# Mutating a minibinder against an AA9 lytic polysaccharide monooxygenase

Target, an AA9 family lytic polysaccharide monooxygenase from Dikarya: MKCVSLLLSLAAAVPAHTIFQEIGINGVMQARYDYMRLPSYDGPITDVTSTYMACNGGPNPLVQISNDVASVTAGSTITLQWVQTLTTDFDTGLIIDSSHLGPVMVYMAKVSSATGPIPNSGWFKIYEDGYDPSTKTWAVTKLINNKGKVTVTIPSCLPAGDYLFRGEIIALHAASSYPGAQCYMECAQLRIMSGGTTTPTTYNIPGIYNPTDLGITFNLYNGFTSYTIPGPPVFTC

Starting binder, 73 residues: MTEEEIEFDLFIIEKFLIVVSYQFKRLEKLAEELKTSDDKGKVLRKFEKALRRFIQAVEELKDFVEEFKEKLK

The predicted pose of the binder on its target:
Amino acid sequence: MKCVSLLLSLAAAVPAHTIFQEIGINGVMQARYDYMRLPSYDGPITDVTSTYMACNGGPNPLVQISNDVASVTAGSTITLQWVQTLTTDFDTGLIIDSSHLGPVMVYMAKVSSATGPIPNSGWFKIYEDGYDPSTKTWAVTKLINNKGKVTVTIPSCLPAGDYLFRGEIIALHAASSYPGAQCYMECAQLRIMSGGTTTPTTYNIPGIYNPTDLGITFNLYNGFTSYTIPGPPVFTC
Amino acid sequence: MTEEEIEFDLFIIEKFLIVVSYQFKRLEKLAEELKTSDDKGKVLRKFEKALRRFIQAVEELKDFVEEFKEKLK
């Protein structure tokens, strides 16, 4: 009984966090949680060297690994839906706290089974949005203004097969020293039914980010003029 | 197990129940739809899919609880 009382005390803390928990395919939103690997906790990862950087799952275990795989064609668009918690209604506008400014990225990895183990290797970036110095606008601000949605295109040249599809936000509000940057990520399970034959250059997760990267240790409050998005370049066909 | 480890695992059980509860509510909605649907076969196929997901969510919770029980030994 004392454990339950202590958990209730901890639950009074106010999370200002986010979870990528729904996908849309070619403009059609799927059911909530479908095809998703869902974390138990909406809190970030701050250790960029952790194996959990790939698809979350710790220190908070995953509470769902979907048995479903979304069938798509290469060149399809995928909409990522971000919302603060697993129970927050999408129409509340509670996407991520507005202080959590930073970039938005998407990676993919080809795998033997979309419902199988999370790989360390085989990752490539397909989308990034950071800071636009001309408008002084962050990707997170655009995401909030778009009700937690960002839409990306699966590269049309990718081979058919199973993939993990990794959405990520890095919040920089506490990133002036390391650990400090807050990484939020979840994976969806995709099967490309038809595509091309191009094999992207791939990278390791963990491995794409270092504690000293300009995009990981970064001071939002010192009059910066630009931001270097961390990780590999975006893959293009 | 430490007191903190026990409290964390209990918190995680609550999060598993969110997924179980969502899948159960899906089943309730589909059962209600069957009362008025012109295409009962289509609704039953959706129900069968949701039932499979509910069973999966319950089995994942069960597996976590078994792991928790082993750690208490």

The target's site is mostly loop, including R32 to Y35, S40, N60 to L62, S66 to D68 and T87, with a strand from V63 to I65. The binder meets it with two helices. All structures and outcomes here are computed predictions, unverified by measurement.

## Round 1: K to Q at position 15

Prediction // K to Q at position 15 // probably a worse binder. On helix 1, the binder's K15 rests against the target's S40. Glutamine is shorter and uncharged, and the variant has no reliably modelled position on the target.

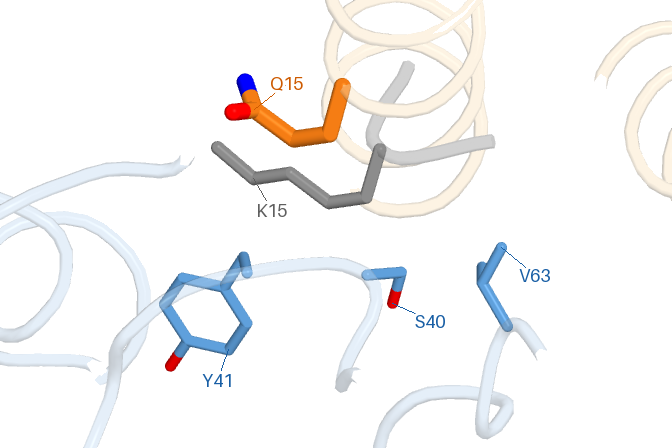
K to Q at position 15 near S40, Y41 and V63, with the old side chain gray, the new one orange and target residues blue. Only one of the repeated predictions is pictured each time, with dashes for its possible hydrogen bonds; only those that persist from model to model count as bonds in the text.

## Round 2: K to D at position 15

Carrying K to D at position 15, the modelled complex appears less stable than the best design so far. Aspartate puts a short, negative side chain where lysine reaches the target's S40. The binder's placement is again uncertain, so lost reach and reversed charge are both possible causes.

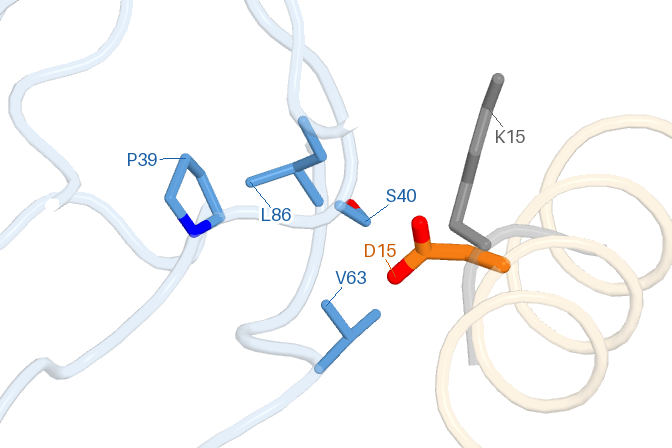
K to D at position 15, overlaid on the earlier pose, near target P39, S40, V63 and L86.

## Round 3: E to R at position 7

Versus the best design so far, the variant with E to R at position 7 is predicted to bind far more weakly. The binder's E7, on helix 1, has no lasting target contact, yet reversing its charge leaves no dependable pose. The contacts do not explain this.

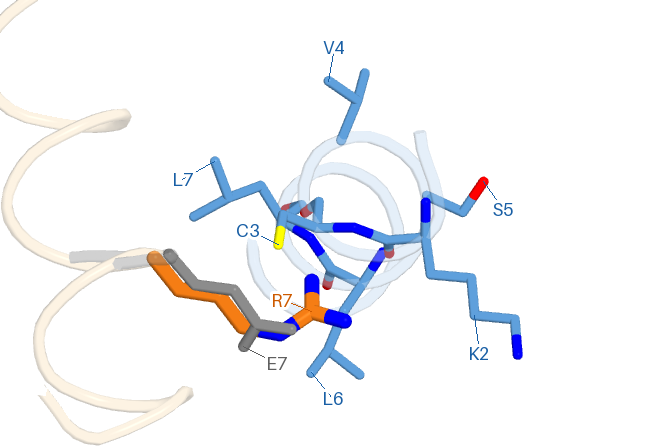
E to R at position 7, overlaid on the earlier pose, near target residues K2 to L7.

## Round 4: K to L at position 15

Prediction // K to L at position 15 // probably a far worse binder. Leucine offers hydrocarbon in place of the lysine beside the target's S40, but no convincing arrangement emerges. With the glutamine and aspartate results, this suggests that lysine's length or positive charge matters.

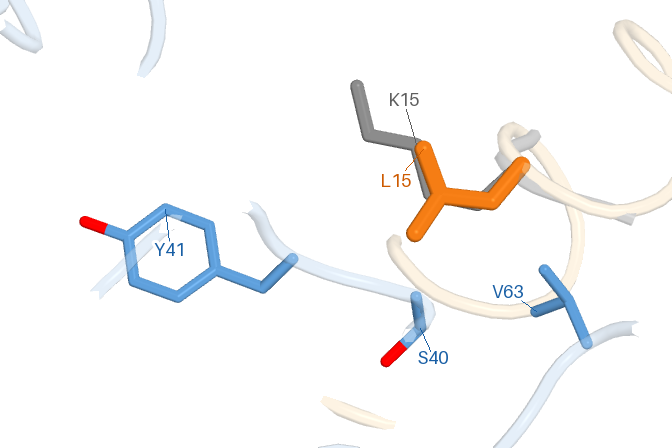
K to L at position 15, near target S40, Y41 and V63.

## Round 5: F to M at position 8

Carrying F to M at position 8, the modelled complex appears far more stable than the best design so far. Both side chains lie against the target's N60 from helix 1, while the binder's R53 stops packing against the target's D68. Flexible methionine may fit this loop more easily than a rigid ring, though the contacts do not account for so large a gain. M8 is carried forward.

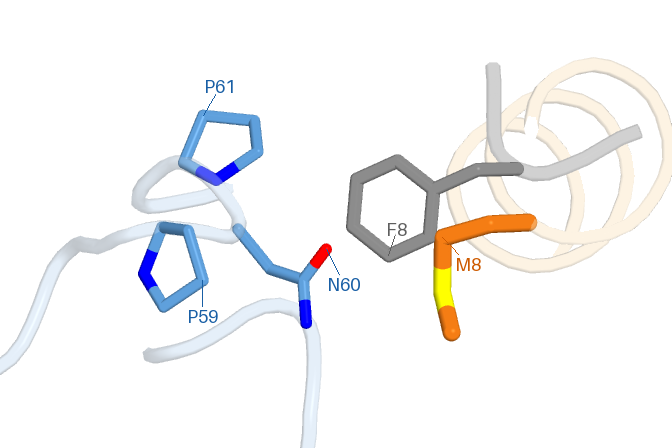
F to M at position 8, near target P59, N60 and P61.

## Round 6: K to S at position 29

Versus the best design so far, the variant with K to S at position 29 is probably a much weaker binder. Neither side chain holds a target contact from this helix 1 position. Elsewhere, the binder's F11 gains packing against the target's Y41 and R53 regains it against D68, while I12 and F64 lose the target's N60 and P61, respectively. The effect seems indirect, perhaps because serine supports a helix less well.

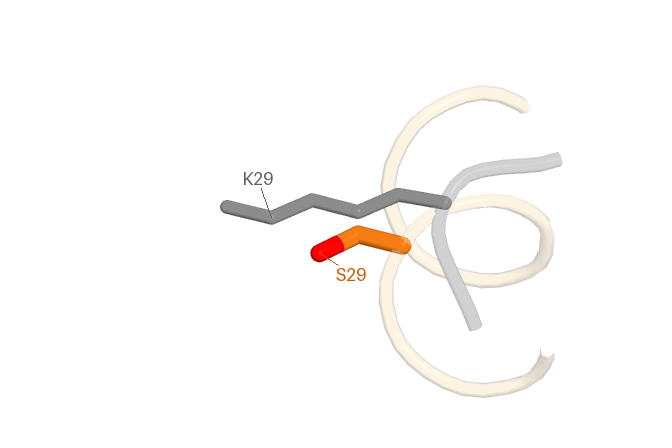
K to S at position 29, with no target residue near enough to draw.

## Round 7: Q to N at position 56

Prediction // Q to N at position 56 // probably a better binder. On helix 2, Q56 hydrogen-bonds to the target's I65 backbone and to N67. Asparagine gives up the N67 bond but keeps the I65 bond and still rests against N67. The binder's E60 now touches the target's Q64 and bonds to the I65 backbone, so the shorter amide may let the helix settle closer to the strand. N56 is kept.

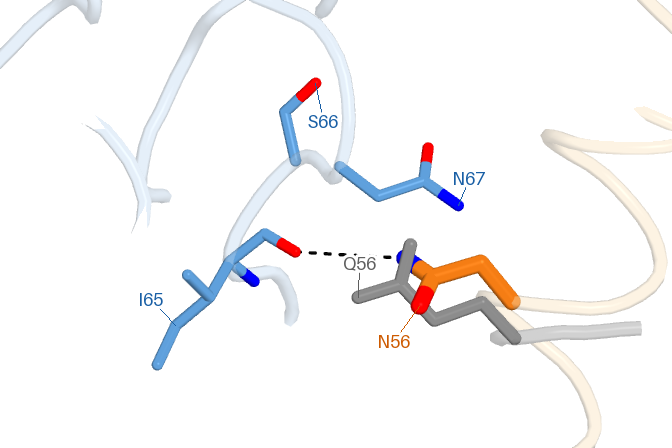
Q to N at position 56, near target I65, S66 and N67.

## Round 8: F to R at position 16

Carrying F to R at position 16, the modelled complex appears far less stable than the best design so far. The binder's F16, on helix 1, covers the target's V63. With arginine, the binder's placement becomes unreliable, plausibly because a charged group suits valine's nonpolar surface poorly.

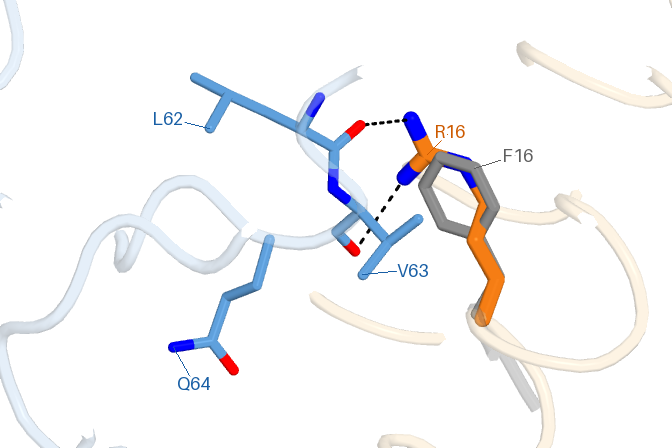
F to R at position 16, near target L62, V63 and Q64.

## Round 9: R to F at position 26

Versus the best design so far, the variant with R to F at position 26 is expected to bind much more weakly. The binder's R26, on helix 1, forms a salt bridge with the target's D34. Phenylalanine cannot pair with that carboxylate, and the complex has no well-defined arrangement.

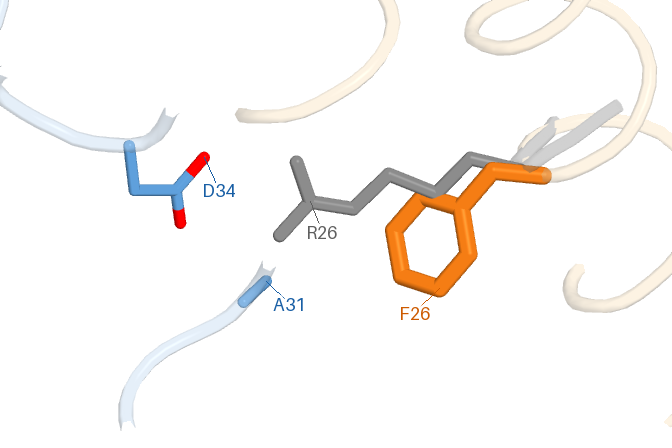
R to F at position 26, overlaid on the earlier pose, near target A31 and D34.

## Round 10: R to N at position 26

Prediction // R to N at position 26 // probably a far worse binder. Asparagine is polar, but short and neutral. The salt bridge to the target's D34 disappears and no stable contact replaces it. Both substitutions here point to a need for arginine's charge and reach.

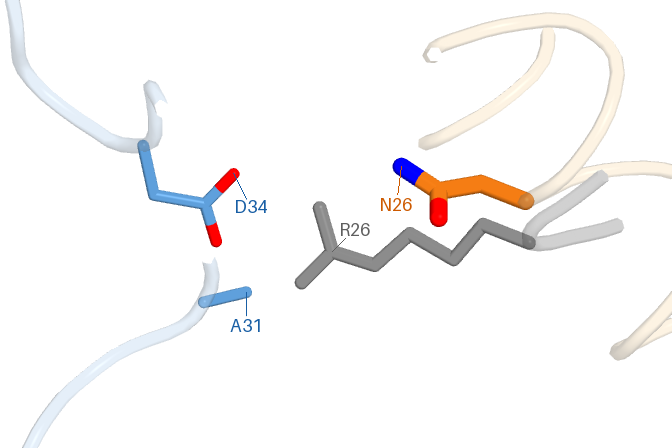
R to N at position 26, near target A31 and D34.

## Round 11: E to Q at position 60

Carrying E to Q at position 60, the modelled complex appears more stable than the best design so far. This helix 2 residue keeps its hydrogen bond to the target's I65 backbone, and its packing moves from Q64 to I65. The backbone of the binder's R52 also gains a hydrogen bond to the target's N67. A neutral amide, which can both donate and accept hydrogen bonds, may suit the strand better than a carboxylate. Q60 is carried forward.

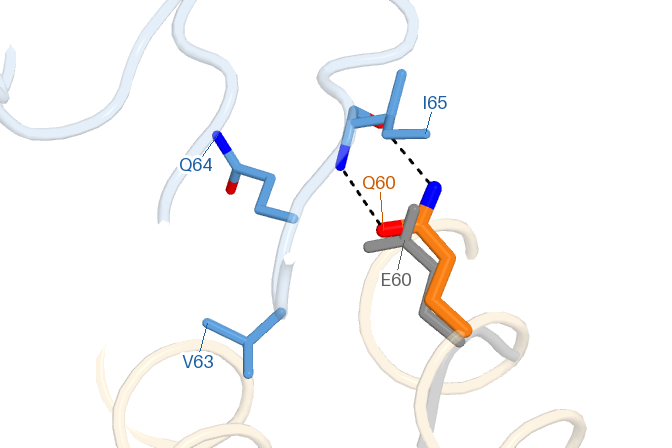
E to Q at position 60, near target V63, Q64 and I65.

## Round 12: I to E at position 12

Versus the best design so far, the variant with I to E at position 12 is probably a far weaker binder. From helix 1, I12 nestles against the target's S40, N60 and P61. Glutamate hydrogen-bonds to S40 and still touches N60 and P61, but the binder shifts and its R52 loses the bond to the target's N67. The new bond likely cannot repay the cost of crowding a charge into this spot.

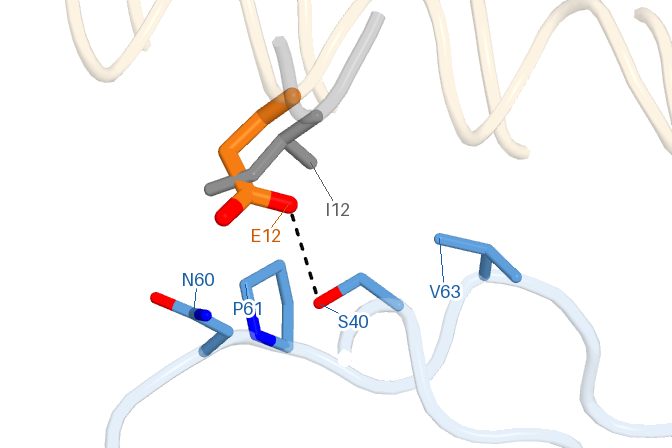
I to E at position 12, near target S40, N60, P61 and V63.

## Round 13: Q to N at position 60

Prediction // Q to N at position 60 // probably a worse binder. Asparagine only grazes the target's V63 to I65, losing glutamine's hydrogen bond to the I65 backbone. The binder's V19 also loses contact with the target's Q64. The shortening that helps at position 56 seems to leave this amide out of reach.

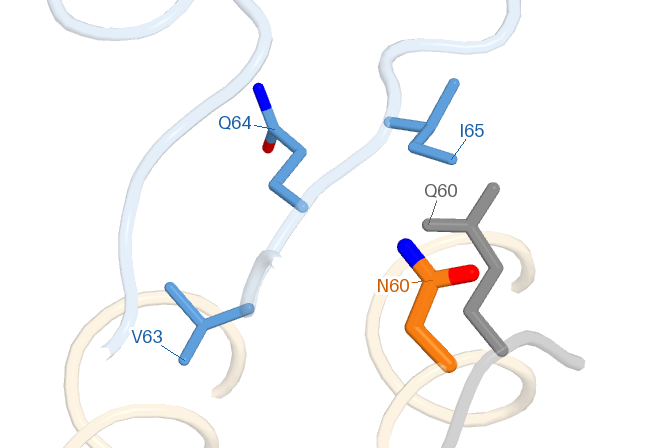
Q to N at position 60, near target V63, Q64 and I65.

## Round 14: K to R at position 15

Carrying K to R at position 15, the modelled complex appears about as stable as the best design so far. Arginine leans on the target's S40 as lysine does. All the variants here fit a preference for a long, positive side chain, although no salt bridge is seen to explain it. K15 stays.

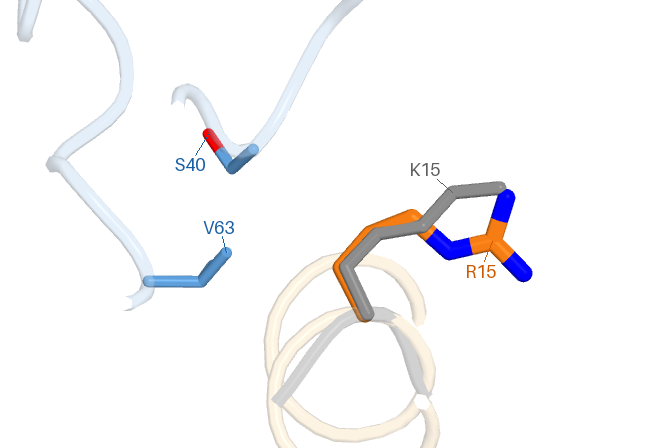
K to R at position 15, near target S40 and V63.

## Round 15: F to K at position 16

Versus the best design so far, the variant with F to K at position 16 is predicted to bind far more weakly. Lysine still touches the target's V63 and adds hydrogen bonds to the L62 and V63 backbone, while the binder's V19 loses the target's Q64. As with arginine, a flexible, charged chain seems a poor substitute for the nonpolar ring.

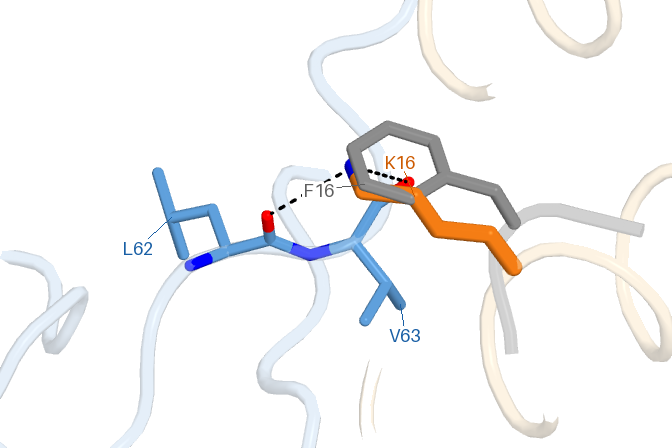
F to K at position 16, near target L62 and V63.

## The final design

The best design overall carries F to M at position 8, Q to N at position 56 and E to Q at position 60: MTEEEIEMDLFIIEKFLIVVSYQFKRLEKLAEELKTSDDKGKVLRKFEKALRRFINAVEQLKDFVEEFKEKLK

Its interface is confidently modelled, and it is predicted to bind far better than the start.

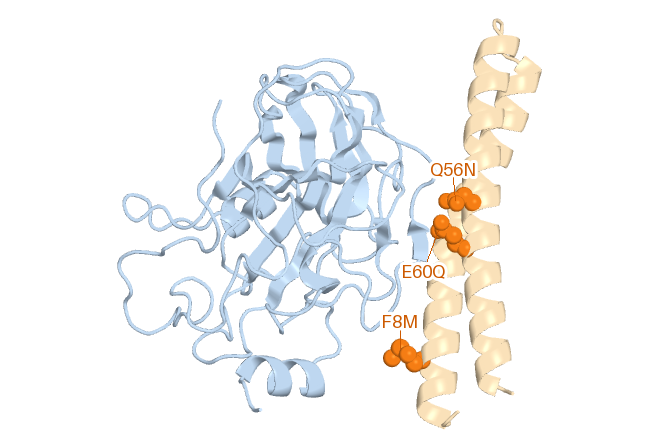
The final complex, with the target pale blue, the binder pale orange and the mutated side chains as orange spheres.

## What this target wants

On helix 1, the predictions favor nonpolar I12 against the target's S40, N60 and P61, F16 over V63, and a long, positive residue at position 15 beside S40. R26 pairs with the target's D34. Methionine is preferred to phenylalanine at position 8, although it is not among the final design's steady contacts.

On helix 2, they favor neutral amides sized to reach the target's I65 backbone: asparagine at 56 and glutamine at 60. Untested positions complete the interface, with the binder's R53 bridging to D34 and D68, R52 bonding to N67 through its backbone, and I18, V19, Y22 and F64 resting against T87, Q64, R32 with Y33, and P61, respectively.

The predictions argue against charges at binder positions 12 and 16, even when they add hydrogen bonds, and against removing the positive charge at 15 or 26. They also disfavor arginine at 7 and serine at 29, so a position without target contacts is not necessarily free to change.